Side-chain changes in a minibinder against a lipoate–protein ligase

The target, a lipoate–protein ligase from a Desulfobacterales bacterium (possibly a single domain of the enzyme), has the sequence: MQQRDKDEALQIKMDELKTLMMNDSWLYIRAGTKIVHEVHKARGGLIRADFEVREGRLGRVCLSGDFFYFPGKAVTRLESRLEGRPTEEAPTVLTQFYSEEGIEIPGIKVDDWMKVLDVRGR

The starting design, a 65-residue minibinder, has the sequence: HSIAEELAELERALRFLRNFMREVRKVLEEAAELGNPDLMRQAGRLFRDALRDYREIAARYRALQ

The two are predicted to dock like this:
Amino acid sequence: MQQRDKDEALQIKMDELKTLMMNDSWLYIRAGTKIVHEVHKARGGLIRADFEVREGRLGRVCLSGDFFYFPGKAVTRLESRLEGRPTEEAPTVLTQFYSEEGIEIPGIKVDDWMKVLDVRGR
Amino acid sequence: HSIAEELAELERALRFLRNFMREVRKVLEEAAELGNPDLMRQAGRLFRDALRDYREIAARYRALQ
């Protein structure tokens, strides 16, 4: 057994549970909350965002897909930085995230993430 | 929606959340066995979020009865 394979499999299950939690059947318990599910094919792979919007702010955010990223915590760090921020601040958060040393997500840029995170007109 | 329809929807949500929290607890236990604190933190966070929703829905259910 490889520890990395078990960690990856469990992360996939974790992401599935996060996404399952974000569904339309909960709208009546979160008055004023919008749930967004979007996908986008970037040069570096398919990206998916599942997230809440309430009073112009991001709530829970799950970013997933079929793309390479490093370090292993990069995506969960980005999710944490987005949560709670005004939706219009997402480009700034993403730009600052990509400015950090050691972040590698080839073929996926700020504009790609904005295609799944931009809620203007929705 | 009638009161009866709303109560039925709330009851379905409560059943879902109970089952959901059970599955999240399994992931938490697996993460602990793997020694993976990041996955433990993720699972713990999701469990607390689900419990918060459960409590809110339960309160709404009681208020409508």

The site centres on a target helix that exposes Leu10, Met14, Leu17, Leu20 and Met21, a hydrophobic strip bordered by the polar Asp7, Gln11 and Lys18. Beyond it lie a loop carrying Trp26, Tyr28, Ile29 and Arg30, and a strand carrying Arg60. The binder covers this surface with two helices joined by a short loop. All structures and outcomes described here come from computation, not measurement. Each trial alters the best binder so far, called the incumbent, and is compared with it.

Trial 1. E56R, in the second helix, is predicted to be deleterious. The binder's Glu56 only grazes target Ile29, and arginine makes similarly marginal contact with target Ala31. The binder shifts, however, and its Asp53 loses a salt bridge to target Arg60. A positive charge may be unwelcome so near the target's Arg30 and Arg60. The starting design remains the incumbent.

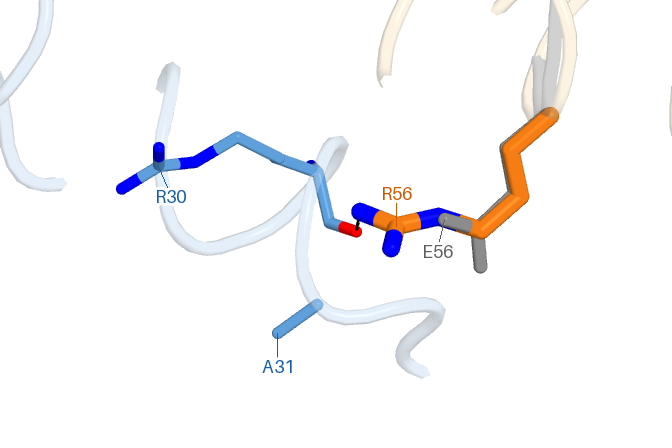
E56R near target Arg30 and Ala31, with the old binder laid onto the new pose; the old side chain is gray, the new one orange and the target's residues blue. Only one of the repeated predictions is pictured each time, with dashes for its possible hydrogen bonds; the text follows the consensus of the predictions, so the two can differ.

Trial 2. With D49Y, also in the second helix, the modelled interaction gets stronger. Aspartate and tyrosine both lie against target Arg60, but the ring offers a broader surface to the long arginine side chain, which may explain the gain. Binder Arg45 also comes into contact with target Glu79. The variant becomes the incumbent.

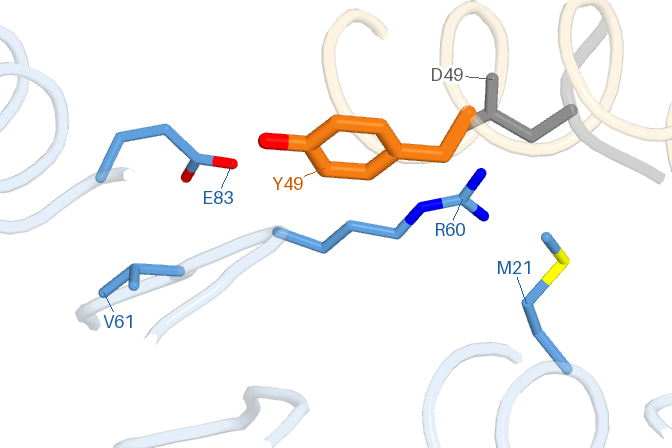
D49Y with target Met21, Arg60, Val61 and Glu83.

Trial 3. D53E, one turn further along, is predicted to be severely damaging. Binder Asp53 forms salt bridges with both Arg30 and Arg60 of the target, whereas glutamate keeps only the Arg30 bridge and rests against target Trp26. The pose moves, and binder Asp38 and Arg41 lose polar links to target Tyr69, Leu63 and Glu79. Since the charge is unchanged, the extra methylene probably puts the carboxylate in the wrong place to serve both arginines. Asp53 is retained.

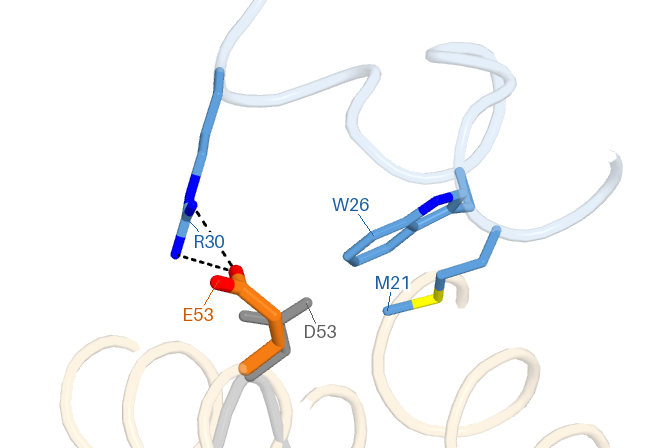
D53E with target Met21, Trp26 and Arg30, the old binder laid onto the new pose.

Trial 4. F20S, in the first helix, is predicted to be neutral. The binder's Phe20 covers target Leu17, Leu20 and Met21, of which serine reaches only Met21. Binder Phe16 and Val24 now also meet that methionine, perhaps compensating for the missing ring. With no advantage gained, the incumbent stands.

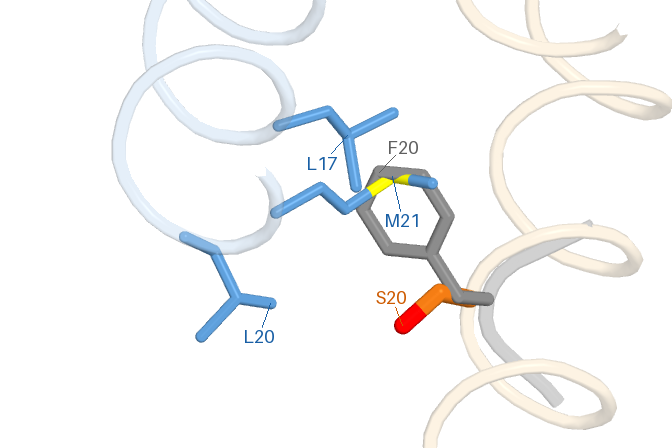
F20S with target Leu17, Leu20 and Met21.

Trial 5. The first-helix pair E9R/L17Y is predicted to bind much better. Binder Arg9 lies against target Tyr28, which the glutamate scarcely reaches in the incumbent, and binder Tyr17 takes over the leucine's contact with target Trp26. Both arginine and tyrosine can stack well on aromatic rings, but this trial cannot divide the credit between them. On the second helix, binder Asp38 gains packing against target Tyr69, Arg41 hydrogen-bonds to that tyrosine, and Arg45 bonds to the backbone of target Glu79. Both changes join Tyr49 in the new incumbent.

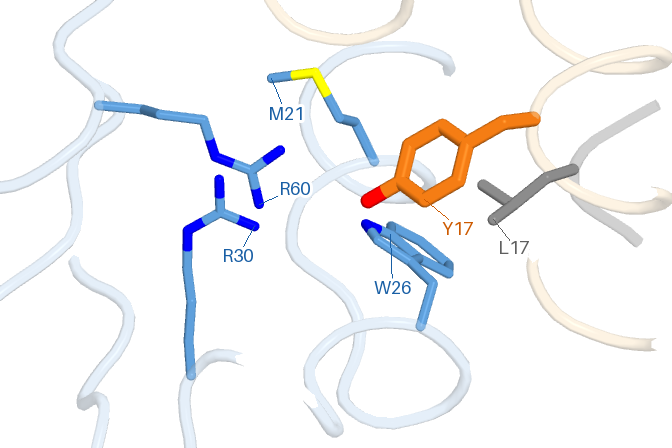
L17Y with target Met21, Trp26, Arg30 and Arg60.

Trial 6. Under Y17L/L46Q, which alters both helices, the modelled interaction gets much weaker. The restored binder Leu17 has no lasting contact with the target, where tyrosine rests on Trp26. Binder Leu46 spans target Met14, Leu17, Lys18 and Met21, while glutamine keeps only Met14 and Lys18. Hydrophobic contact thins at both positions, and either could be responsible. Neither change is kept.

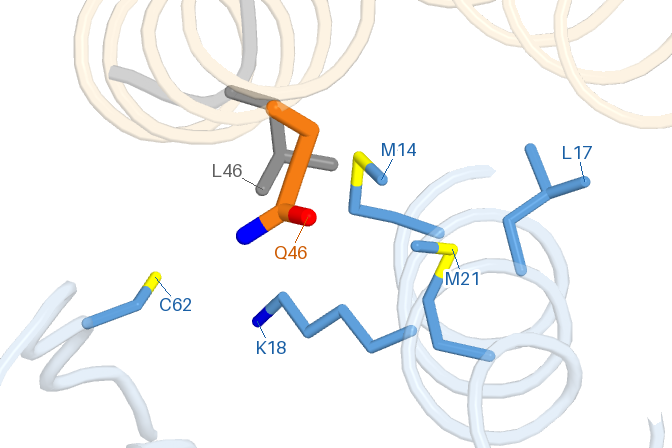
L46Q with target Met14, Leu17, Lys18, Met21 and Cys62.

Trial 7. E23G/D53E is predicted to be strongly deleterious. No reliable bound arrangement emerges, so there are no new contacts to interpret. In the incumbent, Glu23 of the first helix merely brushes target Lys13 and Leu17, while Asp53 pairs with the two target arginines. D53E alone is already costly in trial 3, and glycine may further destabilize the helix, although its share is unknown. The pair is discarded.

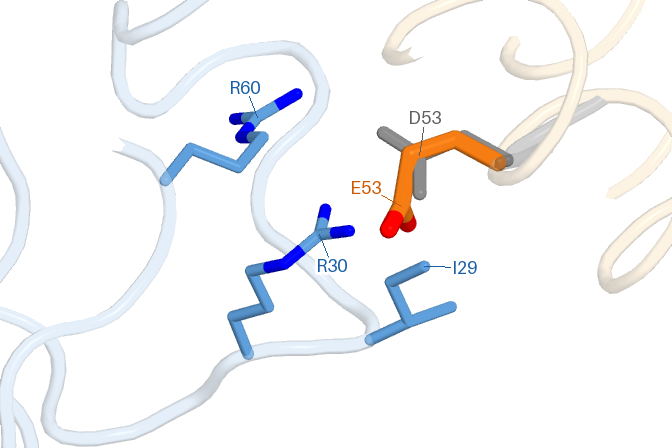
D53E with target Ile29, Arg30 and Arg60, the variant laid onto the earlier design's pose.

Trial 8. L46Q on its own is predicted to bind worse. Glutamine touches only target Met14, giving up the leucine's contacts with Leu17, Lys18 and Met21, and binder Asp38 parts from target Tyr69. A polar amide seems ill suited to the middle of the hydrophobic strip. The penalty is smaller than in trial 6, which suggests that removing binder Tyr17 adds to the damage there. Leu46 stays.

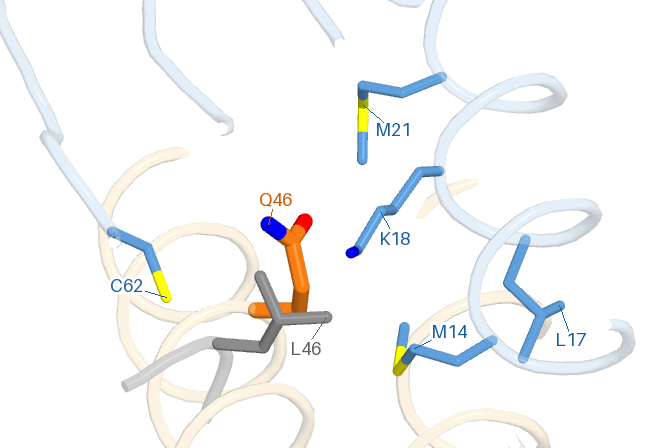
L46Q with target Met14, Leu17, Lys18, Met21 and Cys62.

Trial 9. F20S, now made in the incumbent carrying Arg9 and Tyr17, is predicted to be damaging. Serine again keeps target Met21 and loses Leu17 and Leu20. This time binder Arg41 and Arg45 also lose hydrogen bonds to target Tyr69, Glu79 and Ser80. The contrast with trial 4 suggests that the ring's value depends on the rest of the binder, perhaps because it helps hold a pose in which those distant bonds form. Phe20 is retained.

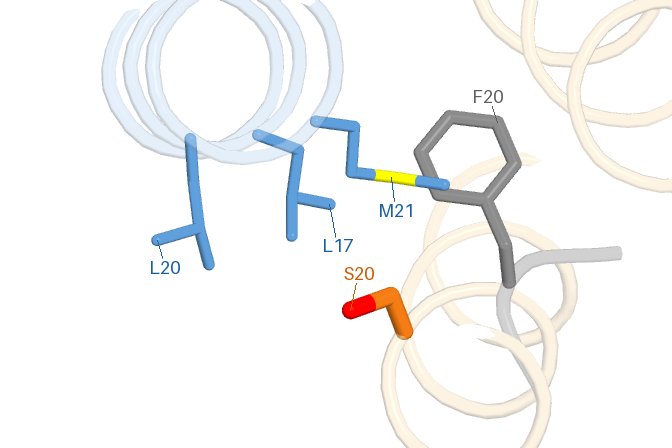
F20S with target Leu17, Leu20 and Met21.

Trial 10. For F20H, the prediction is much worse binding. Histidine touches target Leu17 and Met21 and hydrogen-bonds to the Leu17 backbone, but lacks phenylalanine's contact with target Leu20. Binder Asp38 and Arg41 both lose their bonds to target Tyr69. A polar ring is probably a poor match for this nonpolar patch, though the contacts do not explain why it fares worse than serine. The incumbent is unchanged.

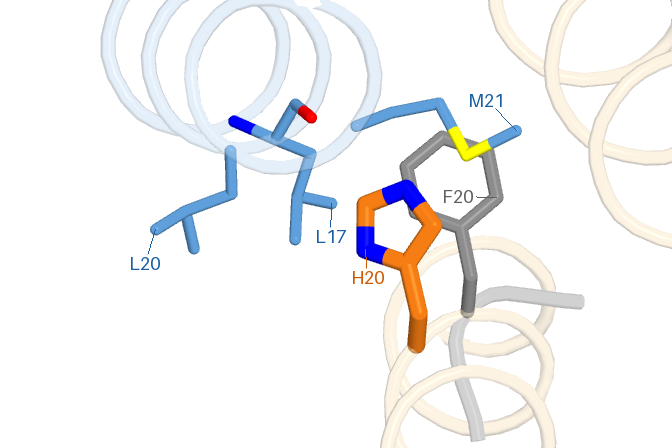
F20H with target Leu17, Leu20 and Met21.

Trial 11. R41K, early in the second helix, makes the modelled interaction far weaker. Binder Arg41 hydrogen-bonds to target Tyr69 and the Leu63 backbone, lies against Val75 and forms a salt bridge with Glu79. Lysine does none of this and only skims target Thr76, while binder Asp38 also loses Tyr69. Charge alone is apparently insufficient: the longer arginine, with its planar guanidinium group, can engage several acceptors at once. Arg41 stays.

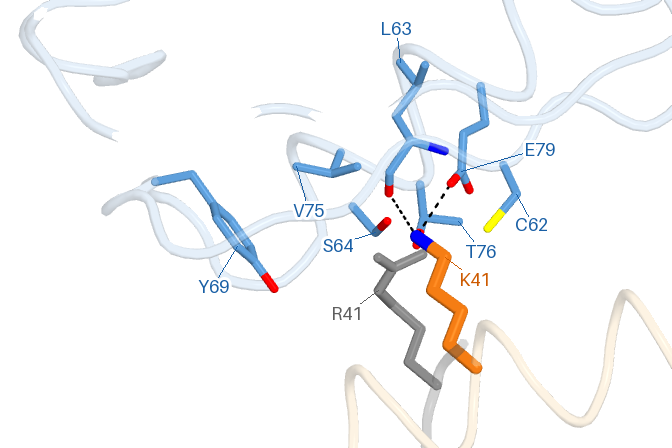
R41K with target Cys62, Leu63, Ser64, Tyr69, Val75, Thr76 and Glu79.

Trial 12. L39R, near the start of the same helix, is predicted to be highly deleterious. Binder Leu39 nestles among target Leu10, Gln11 and Met14. Arginine gains a salt bridge with target Asp7 and a hydrogen bond to Gln11, but abandons Leu10 and Met14. Further away, binder Tyr17 loses target Trp26 and binder Phe20 loses target Leu20. The new polar bonds seem a poor exchange for the hydrophobic packing, and the change is dropped.

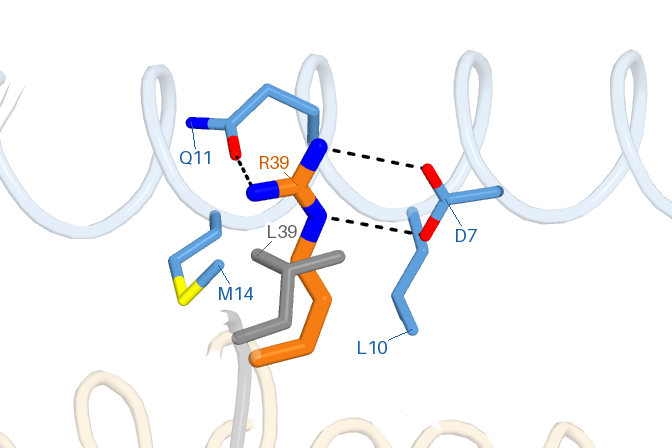
L39R with target Asp7, Leu10, Gln11 and Met14.

Trial 13. E23A is predicted to be tolerated, with no clear gain or loss. The binder's glutamate sits at the fringe of target Lys13 and Leu17, and alanine remains just within reach of Leu17. The acidic side chain thus appears dispensable, at least when its replacement favors a helix. The incumbent keeps Glu23.

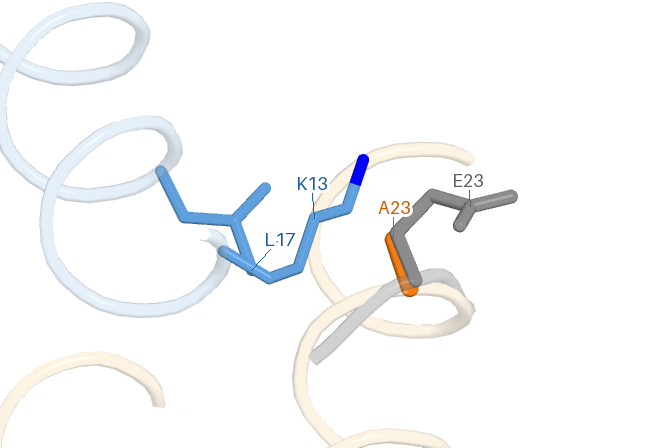
E23A with target Lys13 and Leu17.

Trial 14. F16M, in the first helix, is predicted to bind far worse. Binder Phe16 rests on target Leu20, whereas methionine finds no consistent partner. Binder Asp38 and Arg41 also lose contacts with target Tyr69, and binder Tyr49 leaves target Cys62. Both side chains are hydrophobic, so the ring's breadth and rigidity are probably what matter. The change is not adopted.

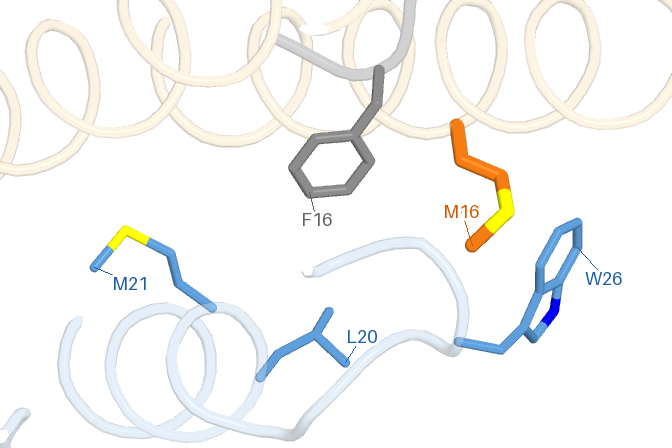
F16M with target Leu20, Met21 and Trp26.

Trial 15. With F20Y/R60K, the modelled interaction weakens. Binder Tyr20 preserves phenylalanine's contacts with target Leu17, Leu20 and Met21 and adds a hydrogen bond to the Leu17 backbone. The binder's Arg60, late in the second helix, hardly reaches target Ile29, and lysine is just as peripheral. Elsewhere, binder Arg45 loses its bond to the target Glu79 backbone and binder Tyr49 loses target Cys62. The local contacts offer no clear explanation, and neither change can be blamed alone. Both are set aside.

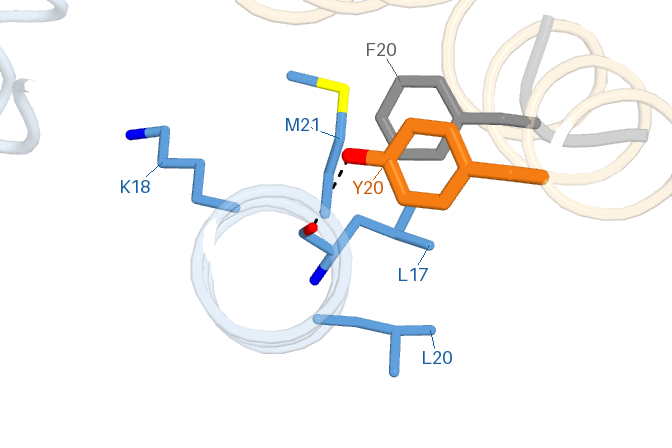
F20Y with target Leu17, Lys18, Leu20 and Met21.

Trial 16. N36L/L46Y is predicted to be very damaging. In the binder's loop, leucine replaces the hydrogen bond between Asn36 and target Asp7 with simple packing. Binder Tyr46 keeps target Met14, Lys18 and Met21 but misses Leu17, and binder Tyr17 and Phe20 lose target Trp26 and Leu20, respectively. The lost bond, an oversized ring at position 46, or both could be the cause. The incumbent is retained.

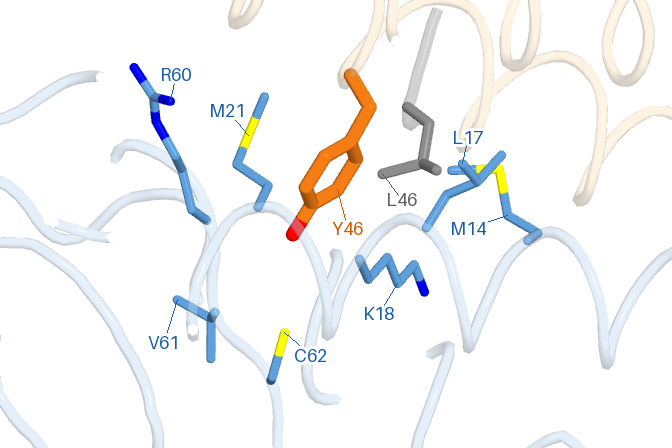
L46Y with target Met14, Leu17, Lys18, Met21, Arg60, Val61 and Cys62.

The best design overall is that of trial 5, carrying E9R/L17Y/D49Y. It has a confidently modelled interface and is predicted to bind far better than the starting design. Its sequence is: HSIAEELARLERALRFYRNFMREVRKVLEEAAELGNPDLMRQAGRLFRYALRDYREIAARYRALQ

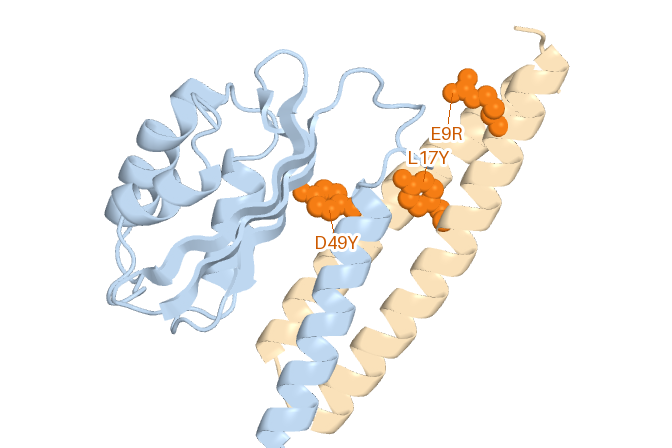
The whole final complex, with the target pale blue, the binder pale orange and the side chains that differ from the start as orange spheres.

Along the target's hydrophobic strip, the predictions favor leucine at binder positions 39 and 46 and phenylalanine at 16 and 20. Against the target's Trp26 and Tyr28 they favor Tyr17 and Arg9, although the benefit of Arg9 is never isolated. They also favor tyrosine at binder position 49, which in the final model touches target Met21, Arg60 and Cys62 and hydrogen-bonds to Glu83 and the Val61 backbone.

Around this core, the favored polar side chains are specific in shape as well as charge: a short aspartate at binder position 53 for target Arg30 and Arg60, and an arginine at 41 for target Leu63, Tyr69 and Glu79. Binder Asp38 and Arg45 extend the latter network, which frays in many of the poorer variants, while position 23 accepts alanine. The predictions argue against polar residues in the hydrophobic core, even when they add bonds, against arginine at binder position 56, and against assuming that a similar side chain will serve, as D53E, R41K and F16M illustrate.